# Mutating a nanobody against Ribonuclease 3

The target was Ribonuclease 3 from Chloroflexota.

Target sequence: MLDLTELEKSLGVKFENLSLLEQALIHTSWVNENPNHLSGSNERMEFLGDAVLGVIFADRLYHDFPDIQEGDLTRFRSLLVRRESLVRVALGINLGKYLYLGRGEDASKGRFKPANLAGAFEAVLAAIYLDKGIDATREVIFRLFKTEMERVQTLSSNIDYKSRLQELVQAQFQLTPRYRIIDFSGPEHNHLFIAEVYTEDKVLAEGSGRSKKEAETSAAKEALQQFENSFTAEDNI

Starting nanobody, numbered sequentially along the chain: QVQLQESGGGLVQPGGSLRLSCAASGSISDFLTMGWYRQPPGKQREWVATISLNGWTGYADSVKGRFAISRDNAKNTVYLQMNDLKPEDTAVYYCNADDDGDESWGQGTQVTVSS

This is the structural model for those sequences.
């Protein structure tokens, strides 16, 4: 059995049944060379882990974005669970180091193959789930996917403010807000963009951000705040 | 499409050393892995070494302890330090960049180990 202490540290989990983690790391190429291993490959655990990952992110997105339509929630979940995302996370914890591979697979870069890494990562999530339950698994997922979840948060913010401003402006004025970049500055890989949101009649607001989309969203947010301030009304319902 | 250019190959005696370089036309931070393969005379291309985006490295058994892969993101370059070279290390060495199955390959550089 490999020493899995370093992997447990990377996952932030101390297994009660370490055999679950070991089983999650067993690729079918290793089983082909070790026919007495009756539990087979990690593929059944991959199946379970895929479902666990899906429900954890669906639950998080549902609660974090109550005003976002199902189509965008589905798109956000897909970005979080697609193979590119899983492989990046798996490489970040050096998961390939711990894989049980057949000699041919190992000799052909098997520890770095996207399919092997993504499948094993899902199997590891299943191992955590089986050993520690859904709450521990959720905590691990949210920690390991922090960067990916921040990316989704940014996308959702862009949709929220622009869509809401469009609804407000169309309902009140029968106009459509439009956006333009009016300035940008800063060093090569850290630009600051300035955007205006306007109608055919006048400029509504300005905003800034590190990308064109971020600046436009900031402008939309500022415009919404200005409309809320102008009304100064409180509705008691 | 990224372009990869190997350099540093040549003729060396057994026990000698060479350092191969692979310069990329774009940012190597965009790839999940960078690596080296080799094709010995009359044989199929075989994996030699890989480095992940976070710096973890892996090697074929035949080169472990003798070869070291490294990366310099500021120069967009990947290196293969080859020590204690043996006649069986004679091959054309290829640089590889992999982004989830979208692979890019260099043209190769010849390494010849003979007395």
């Amino acid at each position: 059995m490999l020493d899995l202490t370093e992997l447990e540290k990377s996952l932030g989990v101390k297994f009660e049944n370490l055999s679950l983690l070991e089983q999650a790391l067993i690729h079918t190429s290793w089983v082909n060379e070790n026919p007495n291993h009756l539990s087979g490959s990690n593929e059944r655990m991959e199946f379970l882990g895929d479902a666990v990952l899906g429900v954890i992110f669906a639950d998080r997105l549902y609660h974090d974005f109550p005003d976002i339509q199902e189509g965008d929630l589905t798109r956000f979940r897909s970005l979080l669970v697609r193979r590119e995302s899983l492989v990046r996370v798996a490489l970040g914890i050096n998961l390939g180091k711990y894989l049980y591979l057949g000699r041919g697979e190992d000799a052909s870069k098997g520890r770095f193959k996207p399919a092997n890494l993504a499948g094993a990562f899902e199997a590891v999530l299943a191992a955590i789930y089986l050993d520690k339950g859904i709450d521990a698994t959720r905590e691990v997922i949210f920690r390991l996917f922090k960067t990916e979840m921040e990316r989704v948060q940014t996308l959702s913010s862009n949709i929220d403010y622009k869509s809401r401003l469009q609804e407000l402006v169309q309902a009140q004025f029968q106009l459509t807000p439009r956006y333009r970049i009016i300035d940008f500055s800063g060093p090569e890989h850290n630009h600051l963009f300035i955007a205006e949101v306007y109608t055919e009649d006048k400029v509504l607001a300005e905003g800034s951000g590190r990308s064109k989309k971020e600046a436009e969203t900031s402008a939309a947010k500022e415009a919404l705040q200005q409309f809320e301030n102008s009304f100064t009304a409180e509705d008691n319902i | 499409q990224v372009q990869l250019q190997e350099s540093g190959g040549g003729l060396v005696q057994p026990g000698g050393s060479l350092r191969l370089s692979c310069a990329a036309s774009g940012s190597i931070s965009d790839f999940l892995t960078m690596g080296w393969y080799r094709q010995p005379p009359g044989k199929q291309r075989e994996w030699v070494a890989t480095i992940s985006l976070n710096g973890w490295t892996g090697y074929a058994d035949s080169v472990k302890g003798r070869f070291a892969i490294s990366r310099d993101n500021a120069k967009n370059t990947v290196y293969l330090q080859m020590n204690d070279l043996k006649p069986e290390d004679t091959a054309v060495y290829y640089c590889n960049a992999d982004d989830d199955g979208d692979e890019s390959w260099g043209q190769g550089t010849q390494v010849t180990v003979s007395s």

All structures and binding outcomes described here were predicted by computer, and none was measured.

## CDR1 and CDR2 near the target's Leu91

The first step changed the binder's Thr33 to Val, in CDR1, and ranked worse than the starting design, which remained the reference. Threonine had rested against Phe112, in a target loop, whereas valine leaned on Leu91, in a target helix. The binder's Asp100 also picked up a hydrogen bond to the backbone of the target's Glu84. Valine is nearly the same shape as threonine, with a methyl in place of the hydroxyl, and these contacts did not make clear why the swap cost anything.

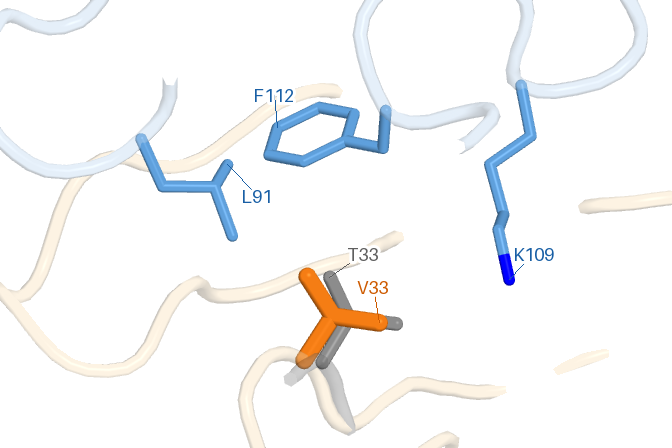
Thr33 to Val near the target's Leu91, Lys109 and Phe112, with the old side chain in gray, the new one in orange and target residues in blue. These views use one predicted model apiece and draw its polar contacts as dashes; a bond that most other predictions lack is treated as absent in the text.

Next came Leu53 to Phe in CDR2, which was computed to be favorable. Leucine had only grazed the target's Arg88 and Leu91, while phenylalanine packed against both. A flat ring can lie along the long side chain of an arginine and cover a neighboring leucine, so the gain probably came from filling that helix surface better. The binder's Thr33 lost its packing on Phe112, but the design still came out ahead and became the reference.

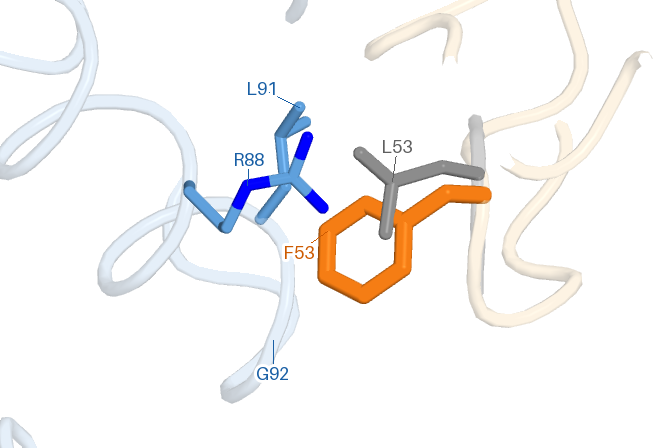
Leu53 to Phe, shown with the target's Arg88, Leu91 and Gly92.

One position along, Asn54 to Ile was inferior by the score and was dropped. The binder's asparagine had hydrogen bonded to the backbone of the target's Leu91 and to Asn94. Isoleucine has no polar side-chain group and merely sat against the target's Gly92, and the binder's Ser52 also came away from Leu91. The likely lesson was that nonpolar contact could not replace hydrogen bonding at this spot.

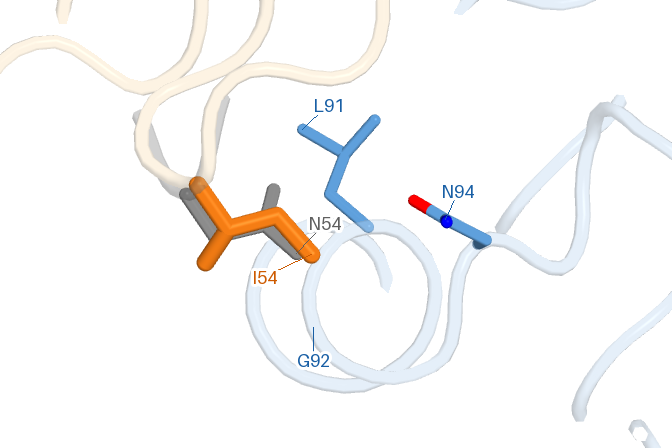
Asn54 to Ile beside the target's Leu91, Gly92 and Asn94.

Changing Asp30 to Asn in CDR1 left the ranking essentially unchanged, and the reference stayed as it was. Both side chains only brushed the target's Arg88. An aspartate near an arginine can look like a useful charge pair, but this one had formed no salt bridge, so there was apparently little to lose by neutralizing it.

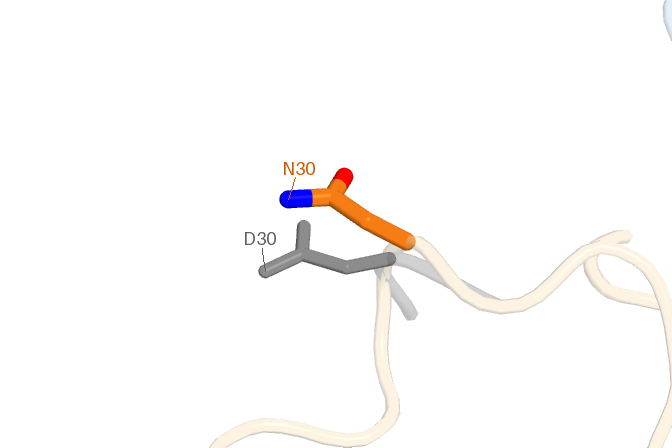
Asp30 to Asn, with no target residue near enough to be drawn.

The following step, Thr33 to Asn, was expected to hurt and was not kept. In the reference, threonine made only glancing contact with the target's Leu91, Lys109 and Phe112. Asparagine packed on Phe112 and hydrogen bonded to its backbone, and the binder's Trp56 gained contact with the target's Arg111. Meanwhile the binder's Asp100 replaced Asp99 as the acid uncomfortably close to the target's Glu84. The added contacts did not explain the outcome, and they showed that a new hydrogen bond need not mean a better design.

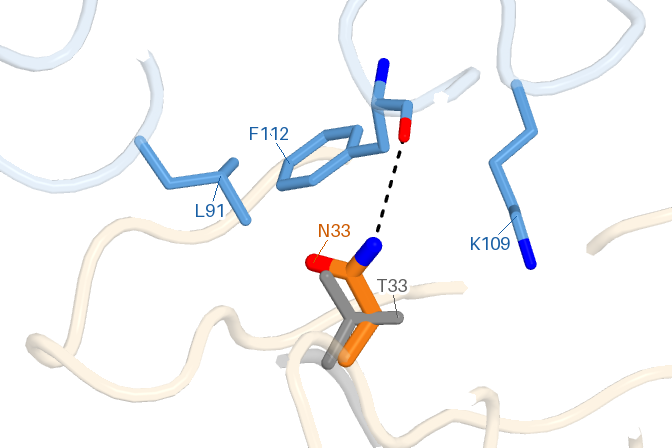
Thr33 to Asn among the target's Leu91, Lys109 and Phe112.

Two CDR2 mutations then went in together, Thr50 to Ile and Asn54 to Val, and the design ranked far worse. Threonine had packed on the target's Lys109 and Phe112, but isoleucine kept only Phe112. Valine, like isoleucine before it at position 54, traded the hydrogen bonds to Leu91 and Asn94 for contact with Gly92. The losses spread, as the binder's Leu32, Trp47 and Ser52 let go of the target's Val87, Phe112 and Leu91, respectively. The missing hydrogen bonds plausibly contributed, though the damage could not be divided between the mutations. Both were discarded.

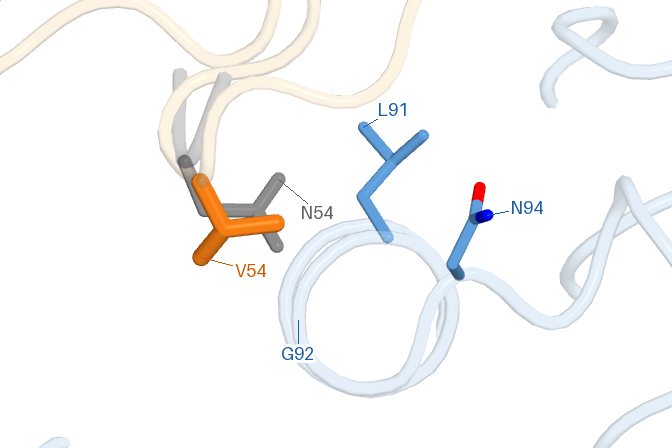
Asn54 to Val, drawn with the target's Leu91, Gly92 and Asn94.

## Position 53 and the helix around the target's Arg88

Phe53 to Tyr, combined with Asp100 to Gly in CDR3, was predicted to boost binding. Tyrosine kept the ring packing on the target's Arg88 and Leu91 and added hydrogen bonds to the backbone of Arg88 and Gly92. Glycine gave up the aspartate's salt bridge with the target's Arg83, along with its packing there and its contacts with Glu84, and hardly touched the target. Elsewhere, the binder's Asp99 was no longer close to the like charge of Glu84, its Trp56 packed on Arg111, and its Asn96 hydrogen bonded to Lys109.

Either better anchoring of the ring or less acid near Glu84 could have helped, and neither mutation was tested alone. Both were carried into the new reference.

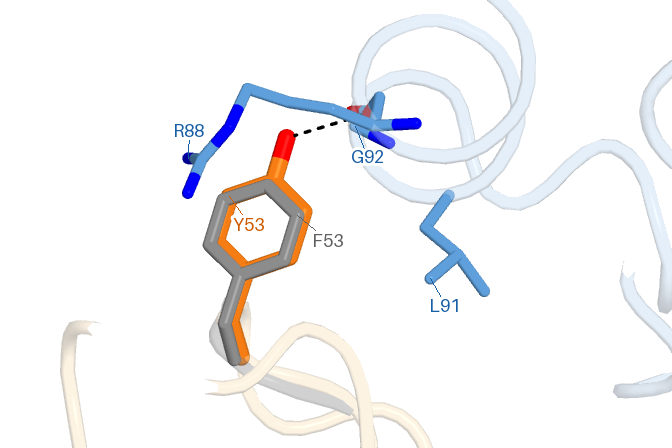
Phe53 to Tyr alongside the target's Arg88, Leu91 and Gly92.

Pairing Ser29 to Thr in CDR1 with Tyr53 to Gln was computed to be unfavorable, so neither was retained. Serine had scarcely reached the target's Arg88, and threonine had no consistent contact. The bigger structural change was at position 53, where glutamine lost the tyrosine's packing and backbone hydrogen bonds and only skimmed Arg88. The binder's Thr33 regained contact with Phe112. Losing the ring seemed the likelier cause, although the pairing left that unproven.

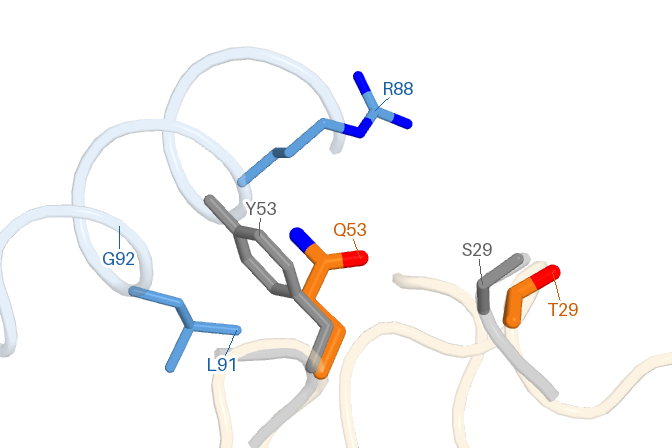
Tyr53 to Gln and Ser29 to Thr, with the target's Arg88, Leu91 and Gly92.

Tyr53 to Asn, made alone, also ranked worse and was set aside. The short amide made only faint contact with the target's Arg88 and Leu91 and formed none of the tyrosine's hydrogen bonds, while the binder's Thr33 again settled on Phe112. Polarity was evidently not enough. The ring probably served both to cover the helix and to hold the hydroxyl within reach of its backbone.

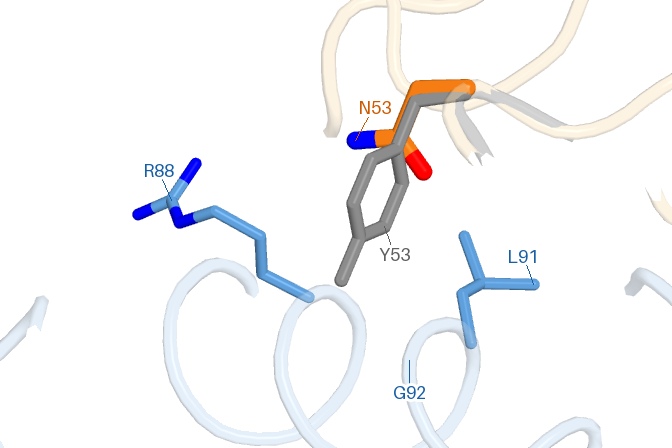
Tyr53 to Asn facing the target's Arg88, Leu91 and Gly92.

With Tyr53 to Arg, predicted binding diminished sharply, and tyrosine stayed. Arginine lost the packing and hydrogen bonds and put a positive charge next to the target's Arg88. The binder's Thr33 shifted from Leu91 to Phe112. Repulsion on top of the missing ring would account for a larger drop than the neutral amides produced.

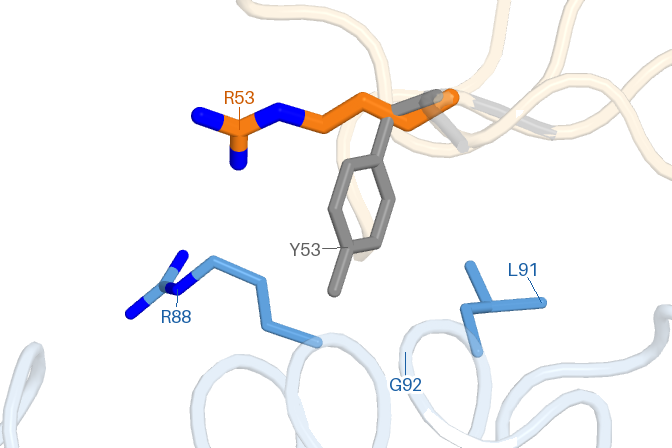
Tyr53 to Arg near the target's Arg88, Leu91 and Gly92.

## Around the target's Asn94, Lys109 and Phe112

A step combining Asp30 to Ser with Asn54 to Ser came out about level with the reference and was not adopted. Neither residue at position 30 held a steady contact. At position 54, serine reproduced the asparagine's hydrogen bonds to the backbone of the target's Leu91 and to Asn94. Set beside the isoleucine and valine results, this suggested that the position needed a small hydrogen-bonding side chain, but not asparagine specifically.

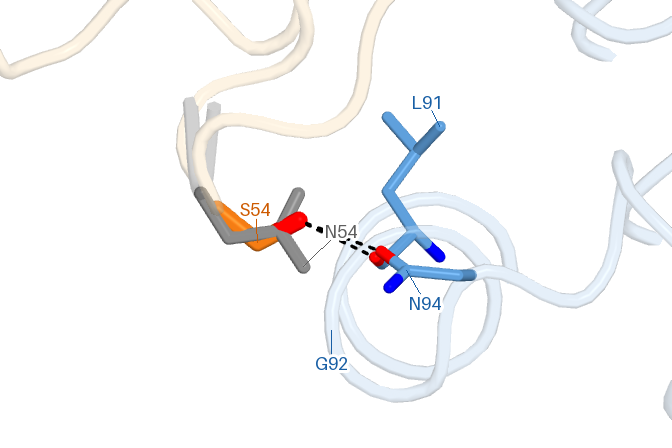
Asn54 to Ser, shown with the target's Leu91, Gly92 and Asn94.

Gly58 to Tyr in CDR2, together with Gly101 to Leu in CDR3, was inferior by the score, and both were dropped. Glycine at 58 had just grazed the target's Phe112. Tyrosine packed on the target's Gly96, Lys97, Arg111 and Phe112 and hydrogen bonded to Asn94 and the Lys97 backbone. Leucine at 101 stayed as marginal to Glu84 as glycine had been.

The binder's Thr33 gained packing on Phe112 and its Trp56 a hydrogen bond to the Leu91 backbone, but established contacts gave way. Thr50 left Lys109, Tyr53 lost its bond to Gly92, and Asn54 lost its bond to Asn94. The new ring may have crowded a patch that Trp56 already covered, though its effect was not isolated.

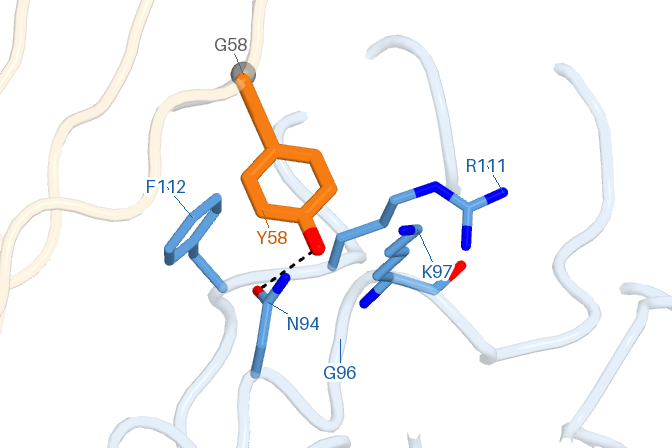
Gly58 to Tyr with the target's Asn94, Gly96, Lys97, Arg111 and Phe112.

Thr50 to Met plus Ser52 to Gly, both in CDR2, was expected to hurt badly, and the reference held. Methionine kept contact with the target's Phe112 but not Lys109, as isoleucine had, and glycine lost the serine's packing on Leu91. The target's Lys109 changed partners, leaving the binder's Asn96 for a hydrogen bond and packing with Tyr37 and a salt bridge with Glu103. Both designs with a larger, nonpolar residue at position 50 had now fared very poorly, which hinted that threonine fitted best, but each carried a second mutation.

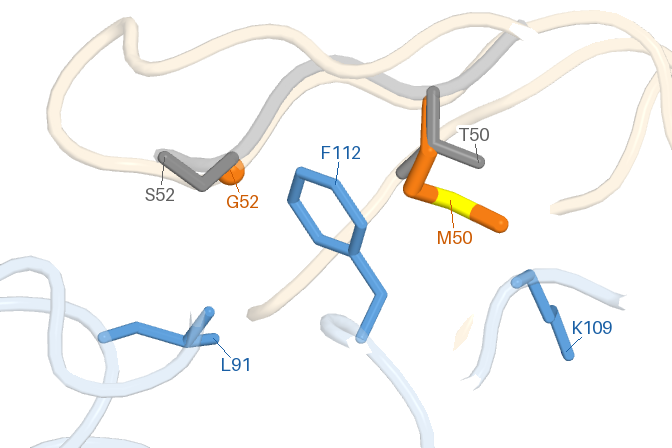
Thr50 to Met and Ser52 to Gly beside the target's Leu91, Lys109 and Phe112.

In CDR3, Asn96 to Ile with Gly101 to Tyr made no appreciable difference by the score and was not carried forward. Isoleucine lost the hydrogen bond to the target's Lys109 and had no stable contact, while tyrosine packed on Glu84, which glycine had hardly reached. Lys109 instead packed against the binder's Tyr37 and formed a salt bridge with its Glu103. Gains and losses may have cancelled, and the Asn96 bond appeared replaceable.

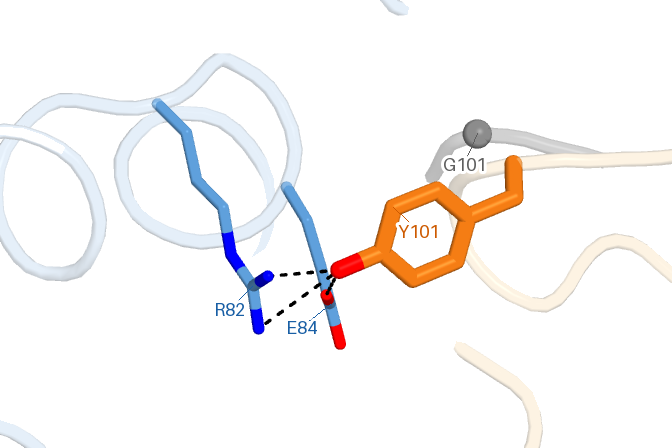
Gly101 to Tyr near the target's Arg82 and Glu84.

## CDR1 positions 32 and 33

Leu32 to Asp along with Thr33 to Trp was computed to be strongly unfavorable and was discarded. Leucine had packed on the target's Val87 and Arg88. Aspartate made a salt bridge with Arg88 and touched Leu91, but left Val87. Tryptophan kept the threonine's contact with Leu91 and extended to Lys109 and Pro114. The binder's Ser52 lost Leu91, and its Tyr37 took over from Asn96 in hydrogen bonding to Lys109. A charge on a partly nonpolar patch, a bulky ring displacing its neighbors, or both could have outweighed the salt bridge.

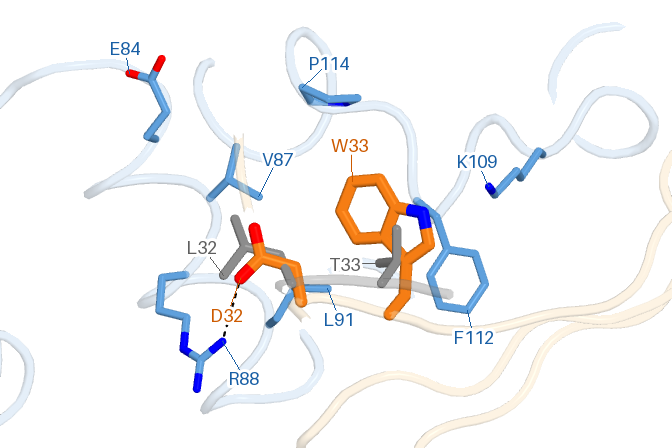
Leu32 to Asp and Thr33 to Trp amid the target's Glu84, Val87, Arg88, Leu91, Lys109, Phe112 and Pro114.

Trimming Thr33 to Ala ranked about the same as the reference, which was kept. Alanine gave up the packing on the target's Leu91 and made no lasting contact, so that packing seemed to be worth little. Position 33 apparently tolerated a smaller residue more readily than the other replacements, although size alone could not explain the valine result.

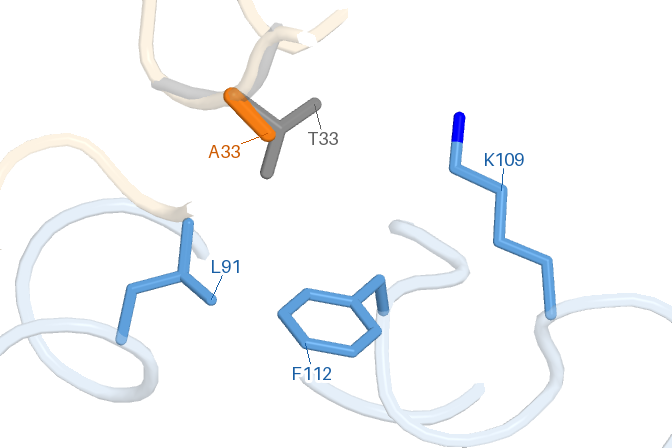
Thr33 to Ala, drawn with the target's Leu91, Lys109 and Phe112.

## What this target wants from a binder

The best design differed from the start by Leu53 to Tyr, reached by way of phenylalanine, and Asp100 to Gly. It ranked far better than the starting nanobody, and its interface was predicted with confidence.

Final sequence: QVQLQESGGGLVQPGGSLRLSCAASGSISDFLTMGWYRQPPGKQREWVATISYNGWTGYADSVKGRFAISRDNAKNTVYLQMNDLKPEDTAVYYCNADDGGDESWGQGTQVTVSS

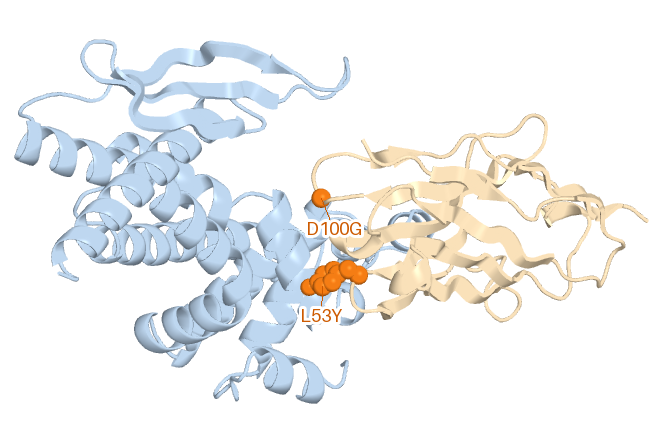
The whole final complex, with the target in pale blue, the binder in pale orange and the side chains that differ from the start as orange spheres.

The predictions favored an interface carried mainly by CDR2. They preferred an aromatic ring at binder position 53, lying on the target's Arg88 and Leu91, with tyrosine also bonding to the helix backbone. At 54 they favored a small polar residue, asparagine or serine, able to hydrogen bond to Leu91 and Asn94.

Around these, the best model kept the binder's Leu32 on Val87 and Arg88, Ser52 on Leu91, and Thr50 and framework Trp47 on Lys109 and Phe112. Its Trp56 covered the patch from Asn94 and Lys97 to Arg111 and Phe112. Support for these residues was weaker, since they were changed only in pairs or not at all. Threonine or alanine served at 33, position 30 was tolerant, and the salt bridge from Asp100 was dispensable alongside Tyr53.

The predictions argued against a positive charge or a neutral amide at 53, branched nonpolar residues at 54, and valine or asparagine at 33. More tentatively, they disfavored added bulk at 33, 50 or 58, and an acid at 32 or close to the target's Glu84. New contacts were generally a poor trade when they displaced the existing CDR2 packing and hydrogen bonds.